A phenylalanine on one of the target's helices offered a broad, greasy ring for a binder to cover, with a loop tyrosine nearby and small or polar side chains around them. The target was an anti-sigma factor antagonist from Treponema, possibly just one domain of it, and the binder was a nanobody. The structures and binding outcomes here were all predictions, with no experimental affinity data behind them.

Target sequence: MTITENKSSNSLELVISGRLDTGTAPELEAKLKQIDKDTQTLYLNLQNIQYISSAGLRVVLLAHKLMLPTGGKMIIRSPSAFTKQVLEATGMDSILTVE

Starting nanobody: QVQLVESGGGLVQAGGSLRLSCTASGRTSGTLYMAWFRQAPGKEREFLATVIWSNGKTYYMDSVKGRFTISRDKGKNTVYLQMDSLKPEDTAVYYCTAMLGGEDLPEYWGQGTQVTVSS

Here is the predicted structure of the unmutated complex.
């Protein structure tokens, strides 16, 4: 798994590649816990994610929850068709903002 | 608990075919998807294909698209991987996995089945 950070004045984009599963999710979680408190918008760009498991979904939900106390938001970018089906099947599409 | 058991692996000549099966037993209600992975010696585990359990939609990595076909039989709680036009590079241990619904979204893995493709 690779994570690329694209920072602007009030936003952060994490471009994530590979798999989001039990073996890789902790790396993303560690990155999320280090996000500057001043971040207003967090983008998770999933265009290069081919597979997501329950552990990956929990980290995506964590990203959403981490942004709530600061009044910010988390936005998912470009999920694959499979990832979209998983988000719908778990009901997360009703909670998360997907672009 | 859910147990996943793969079968159908073995030795096959290049250009040949194999059909892998993975049967789920136990508390399998609420399965969201089942998928196939493989791992060659010294390499990272590789996702191959998945099927959404409720609607049967399938998704493939480009590396196997057109050669491998995933399918499911809901009545037998079984997912299949039909592997055609096999190459020596397909030699690996093949694993199935399942993700179930519910609050914890439990994930299960099989023990794997060896596929060896000789030239």

Numbering runs sequentially along each chain, without an antibody scheme. The nanobody's CDR2 lay against target Ala81, Phe82 and Gln85, its framework covered Gln50 and Tyr51, and CDR1 reached between those patches. CDR3 met the region around target Ser54. Each trial made a change to the best design so far, which I call the baseline.

Trial 1 was E107D, and the prediction classed it as strongly affinity-reducing. Glu107, in the binder's CDR3, had hydrogen-bonded to target Ser54, whereas the Asp variant gave no reliable model of the complex. Aspartate keeps the charge but is a methylene shorter, so the carboxylate may have fallen short of its partners.

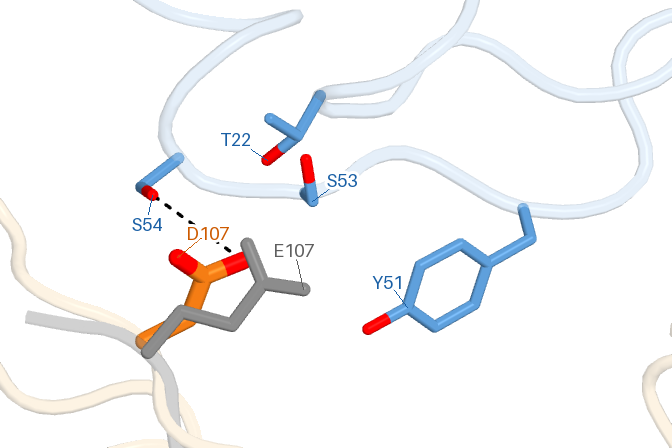
E107D beside target Thr22, Tyr51, Ser53 and Ser54, with the old side chain in gray, the new one in orange and target residues in blue. Each close-up shows one of several predicted models, with close polar atoms joined by dashes; the text counts only contacts that most of the models share.

Per the model, T50P in trial 2 probably enhanced recognition of the target. Both side chains at this CDR2 position rested against target Phe82, but proline offers a compact, nonpolar ring where threonine has a hydroxyl, which plausibly suited the aromatic surface better. The neighbors shifted too: binder Leu32 reached target Ala89, Phe47 reached Phe82, and Glu107 gained a hydrogen bond to Tyr51. Binder Tyr33 lost its bond to the backbone of target Ile52. T50P joined the baseline.

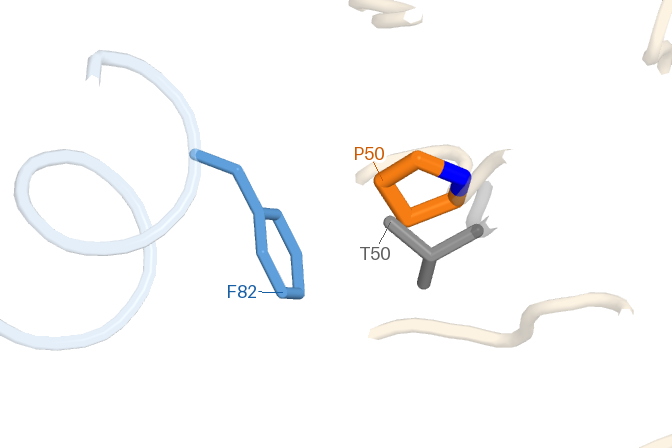
T50P beside target Phe82.

Introducing Y59R in trial 3 was predicted to lower binding sharply. The CDR2 tyrosine had lain across target Ala81, Phe82 and Gln85, and with arginine the model could not place the nanobody with confidence. A flexible, charged chain was probably a poor substitute for a flat ring on this largely nonpolar stretch of helix.

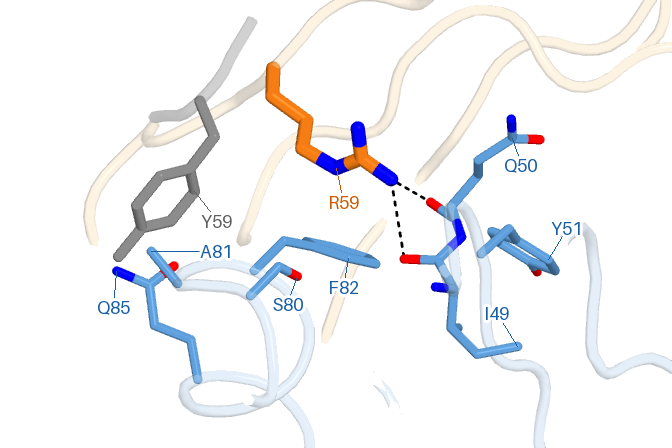
Y59R with target Ala81, Phe82, Gln85 and nearby residues.

For predicted binding, M99A in trial 4 was highly detrimental. Met99 in CDR3 had fitted against target Ser53, Ser54 and Leu57, and the alanine variant had no convincing docked arrangement. Trimming the side chain to a methyl group likely left a gap that the small target serines could not fill.

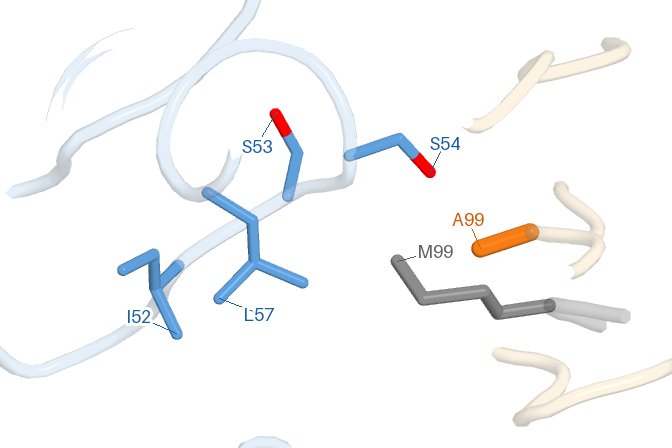
M99A with target Ile52, Ser53, Ser54 and Leu57.

Trial 5, L105M, came out as affinity-neutral in the prediction. Like leucine, methionine at this CDR3 position touched target Leu57 and Thr90, and the backbone still hydrogen-bonded to Ser54. One medium-sized hydrophobe apparently served as well as another, and the baseline kept Leu105.

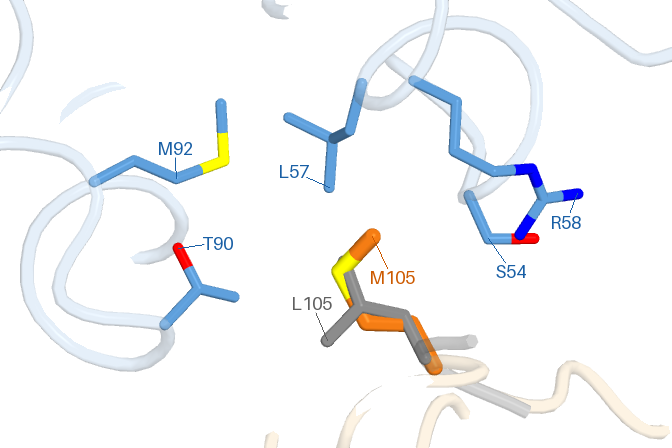
L105M with target Ser54, Leu57, Arg58, Thr90 and Met92.

According to the model, Y33R in trial 6 probably impaired recognition severely. Tyr33 in CDR1 had hydrogen-bonded to target Tyr51 while nestling against Tyr51, Phe82 and Val86. No trustworthy complex emerged with arginine. It can donate hydrogen bonds too, but here it would presumably have brought a charge among nonpolar surfaces without replacing the ring's fit.

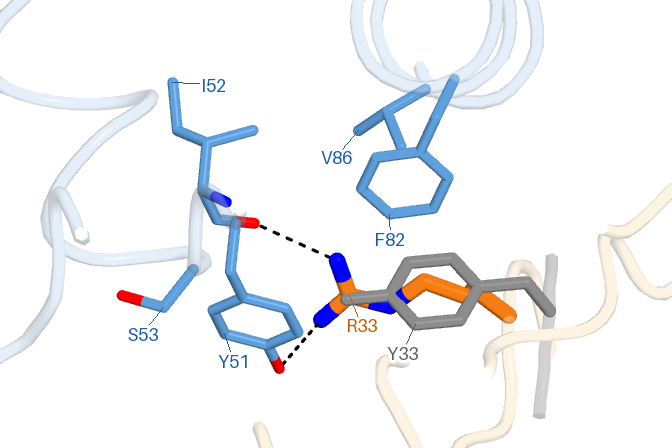
Y33R with target Tyr51, Ile52, Ser53, Phe82 and Val86.

Introducing N55Y in trial 7 was expected to reduce binding greatly. Asn55 in CDR2 had made a hydrogen bond to target Gln85, and the tyrosine variant did not settle into a credible binding position. The much larger ring may have crowded the contact or disturbed the loop, though the contacts alone could not say which.

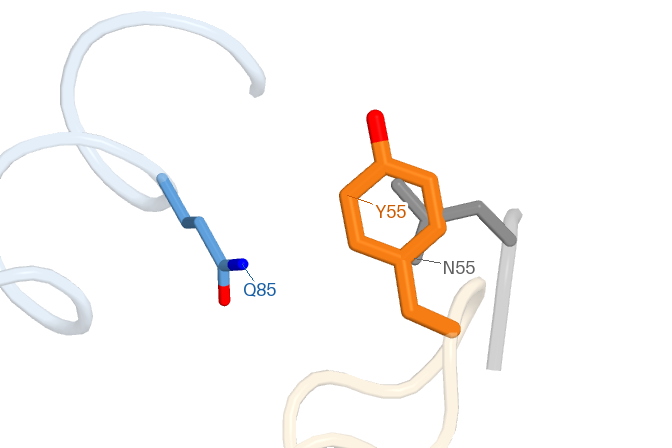
N55Y beside target Gln85.

For modelled binding, I52L in trial 8 was very damaging. The binder's Ile52, in CDR2, had pressed against target Phe82 and Gln85, while leucine left the placement of the nanobody uncertain. These side chains are isomers, so shape was the likely issue: isoleucine branches next to the backbone, and leucine carries its bulk farther out.

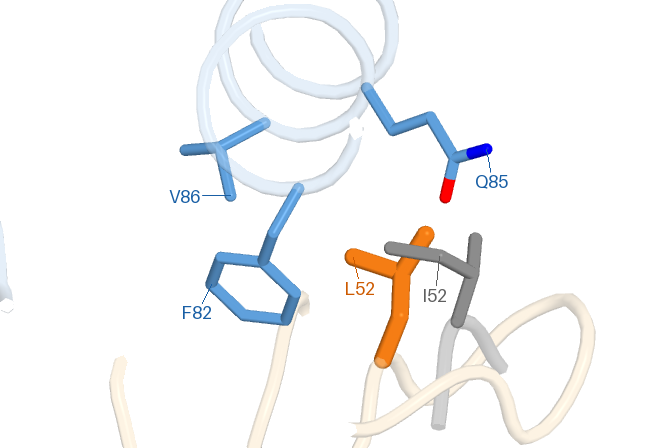
Binder change I52L with target Phe82, Gln85 and Val86.

Trial 9, L32Y, was classed as a large predicted loss of affinity. Leu32 in CDR1 had touched target Ala89, and with tyrosine there was no dependable model of the complex. An alanine lets a partner come close to the helix backbone, so there may have been little room for a long, rigid ring.

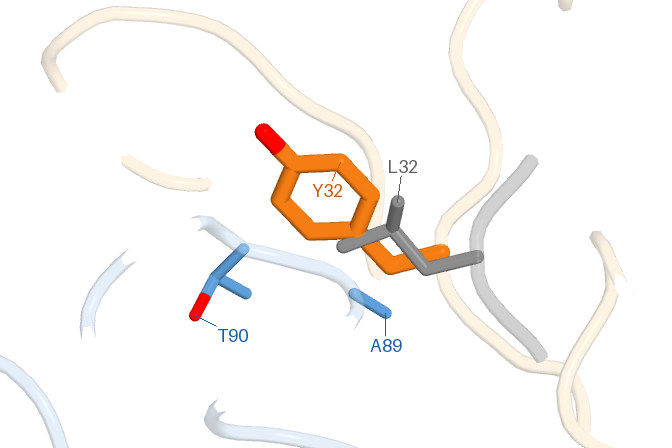
L32Y with target Ala89 and Thr90.

Per the model, L32F in trial 10 probably impaired recognition badly as well. The leucine's contact with target Ala89 again gave way to an unresolved binding arrangement. Since phenylalanine lacks tyrosine's hydroxyl, the pair of results pointed to aromatic size or shape as the problem, more than polarity.

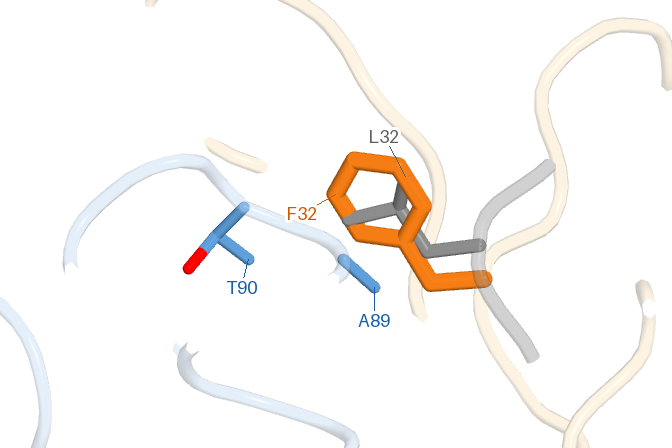
L32F with target Ala89 and Thr90.

Introducing P50L in trial 11 was computed to weaken binding drastically. Binder Pro50 had sat against target Phe82, and leucine yielded no reliable complex. Being hydrophobic was evidently not enough. Threonine and proline are both compact, which suggested that leucine overfilled the space beside the target's ring.

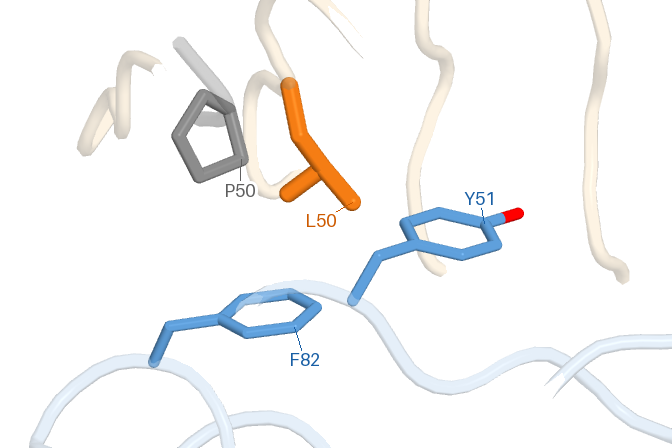
P50L with target Tyr51 and Phe82.

For predicted binding, N55T in trial 12 was neutral. The binder's hydrogen bond from Asn55 to target Gln85 disappeared, and threonine made no consistent contact in its place. That bond therefore seemed dispensable, making bulk or loop shape the better explanation for the earlier tyrosine result. The baseline retained Asn55.

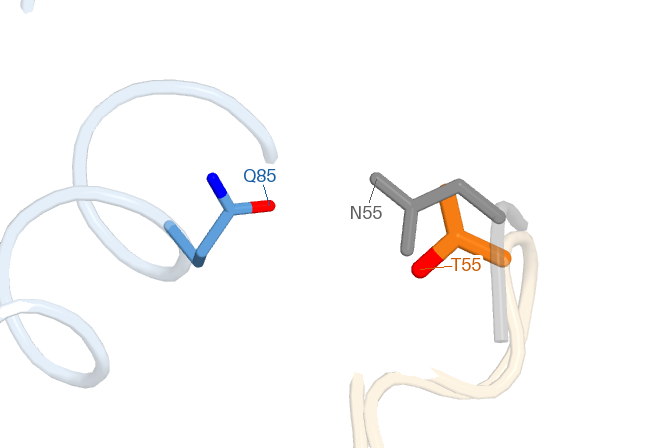
N55T beside target Gln85.

Trial 13, L105N, fell in the affinity-neutral class of predictions. Asparagine gave up the leucine's contacts with target Leu57 and Thr90 but preserved the backbone hydrogen bond to Ser54. Together with the methionine result, this suggested that hydrophobic packing from binder position 105 added little overall. The change was not carried forward.

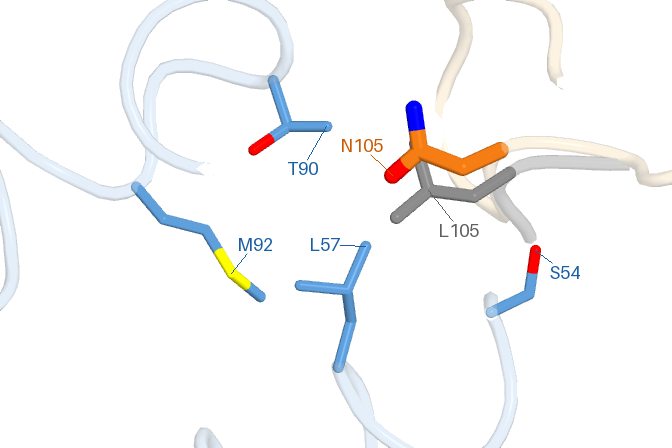
L105N with target Ser54, Leu57, Thr90 and Met92.

In the model, L32I in trial 14 probably enhanced recognition of the target. Isoleucine kept the CDR1 contact with target Ala89 and added Thr90, so its branching near the backbone seemed to fit where aromatic rings had not. Binder Tyr33 regained its hydrogen bond to the backbone of target Ile52, and binder Lys57 met Gln85. In exchange, the binder lost the Met99 contact with target Ser53, the Leu105 contact with Thr90 and the Glu107 bond to Tyr51. The baseline became L32I/T50P.

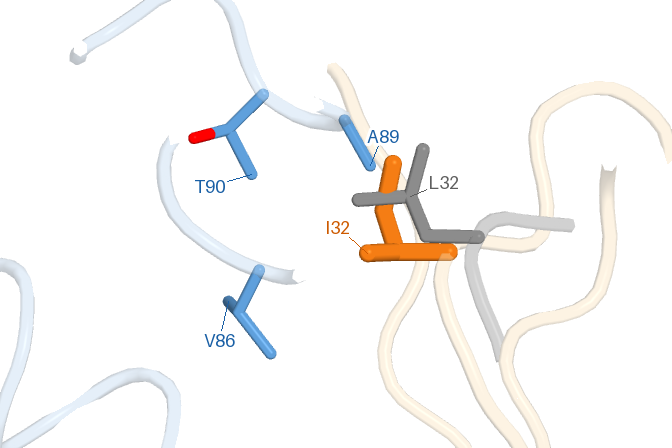
L32I with target Val86, Ala89 and Thr90.

Introducing Y59M in trial 15 was predicted to lower binding. Methionine still reached target Phe82 but lost the tyrosine's contacts with Ala81 and Gln85. It fared less badly than arginine had, consistent with a nonpolar patch, yet a narrow chain apparently could not cover the helix as the ring did.

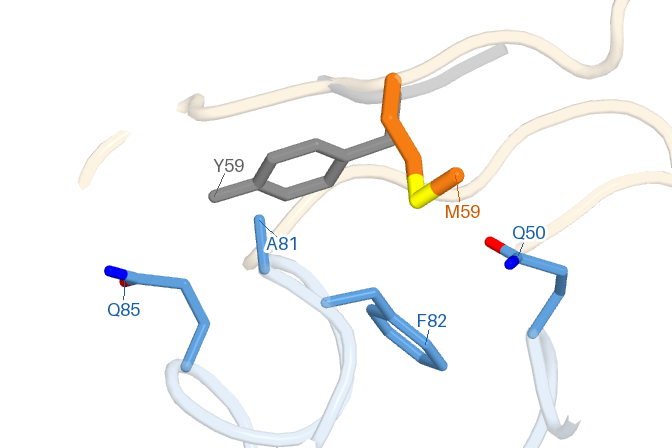
Y59M with target Gln50, Ala81, Phe82 and Gln85.

For computed binding, T97I in trial 16 was detrimental. Either residue at the base of CDR3 only grazed target Tyr51, so direct contact did not explain the result. Elsewhere, binder Tyr33 lost its bond to the target Ile52 backbone, Glu107 traded its bond to Ser54 for one to Tyr51, and Met99 regained Ser53. The larger side chain may have nudged the loops into a less favorable arrangement.

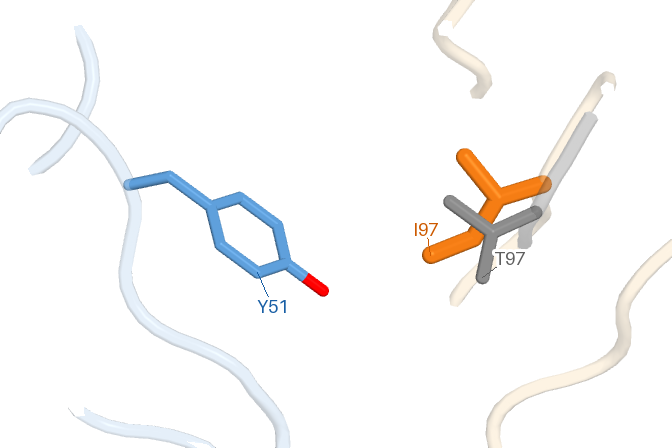
T97I beside target Tyr51.

Trial 17, L105T, was classed as affinity-enhancing by the prediction. Threonine dropped the contact with target Leu57, while its backbone hydrogen-bonded to Arg58 as well as Ser54. The neighboring binder Asp104 lost its own backbone bond to Arg58. Binder Met99 gained contacts with target Ser53 and Val86, and Glu107 left Ser54 to bond with the backbone of Thr22. Asparagine had brought no gain on an earlier baseline, so I would suspect that threonine's small, branched shape helped reseat CDR3, more than its polarity did. The baseline became L32I/T50P/L105T.

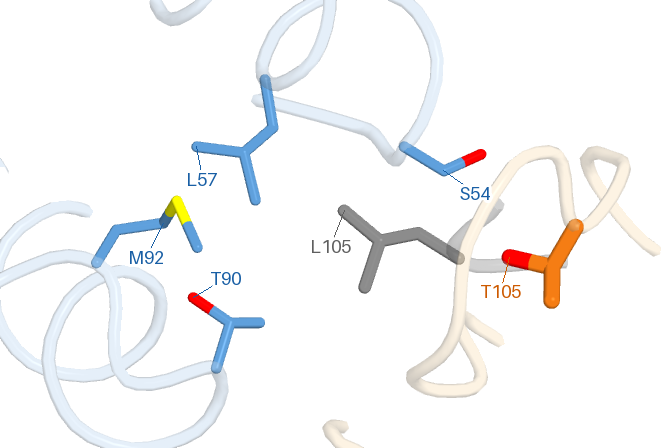
L105T with target Ser54, Leu57, Thr90 and Met92.

Per the model, P106V in trial 18 probably impaired recognition. Both proline and valine at this CDR3 position merely brushed target Ser54. However, binder Thr105 lost its backbone bond to Ser54, Glu107 lost its bond to the Thr22 backbone, and Met99 shifted from Val86 to Leu57. Proline restricts the backbone, so it had probably been holding its neighbors in position.

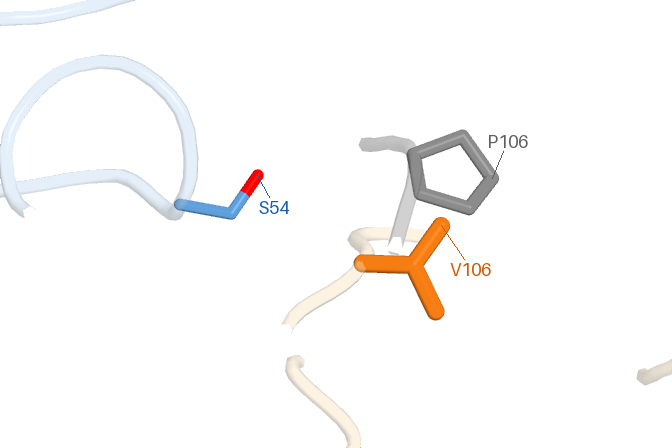
P106V beside target Ser54.

Introducing M99R in trial 19 was expected to cut binding steeply. Binder Met99 had by then been tucked against target Ser53, Ser54 and Val86, and arginine gave no confidently placed complex. With alanine also disfavored, the spot appeared to need a side chain that filled it without burying a charge.

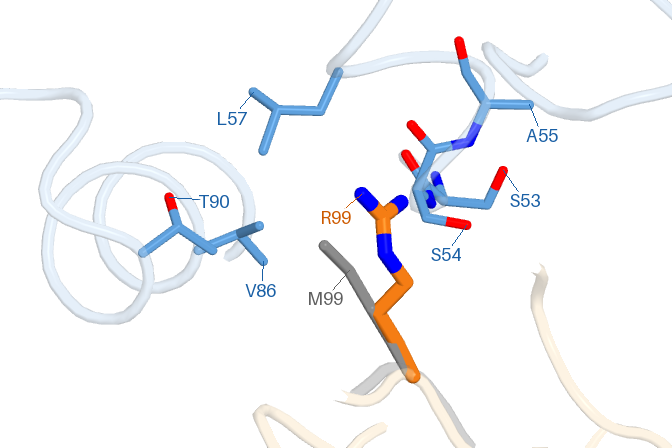
M99R laid onto the earlier design's pose, with target Ser53, Ser54, Ala55, Leu57, Val86 and Thr90.

The best design overall was L32I/T50P/L105T. It was predicted to bind far better than the starting nanobody, and its interface was modelled with confidence.

Final sequence: QVQLVESGGGLVQAGGSLRLSCTASGRTSGTIYMAWFRQAPGKEREFLAPVIWSNGKTYYMDSVKGRFTISRDKGKNTVYLQMDSLKPEDTAVYYCTAMLGGEDTPEYWGQGTQVTVSS

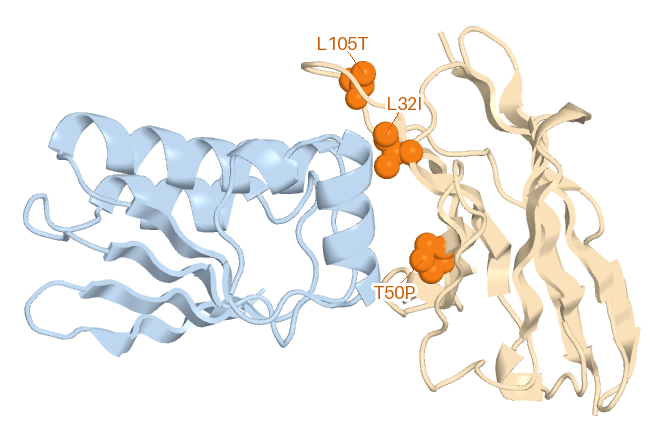
The whole final complex, with the target in pale blue, the binder in pale orange and the side chains that differ from the start as orange spheres.

Taken together, the predictions favored a closely fitted nonpolar cover over target Tyr51, Phe82 and Val86. On the binder, that meant tyrosines at 33 and 59, a compact proline at 50 and isoleucine at 52, with another isoleucine at 32 against target Ala89 and Thr90. Framework Phe37, Arg45, Phe47 and Met61 also met the target around Arg19, Gln50 and Tyr51, but their importance went untested.

Around target Ser53 and Ser54, the models favored binder Met99 to fill the space, Thr105 with its backbone bonded to Ser54 and Arg58, and Pro106 to shape the loop. They also preferred the full reach of Glu107, which ended up hydrogen-bonded to target Thr22 and Ser53. Binder position 55 could do without its hydrogen bond, and 105 without a hydrophobic side chain.

The predictions argued against arginine at binder positions 33, 59 and 99, aromatic rings at 32 and 55, leucine at 50 and 52, methionine at 59, and shortening 99 or 107. They also favored leaving Thr97 and Pro106 alone, even though both made little contact with the target.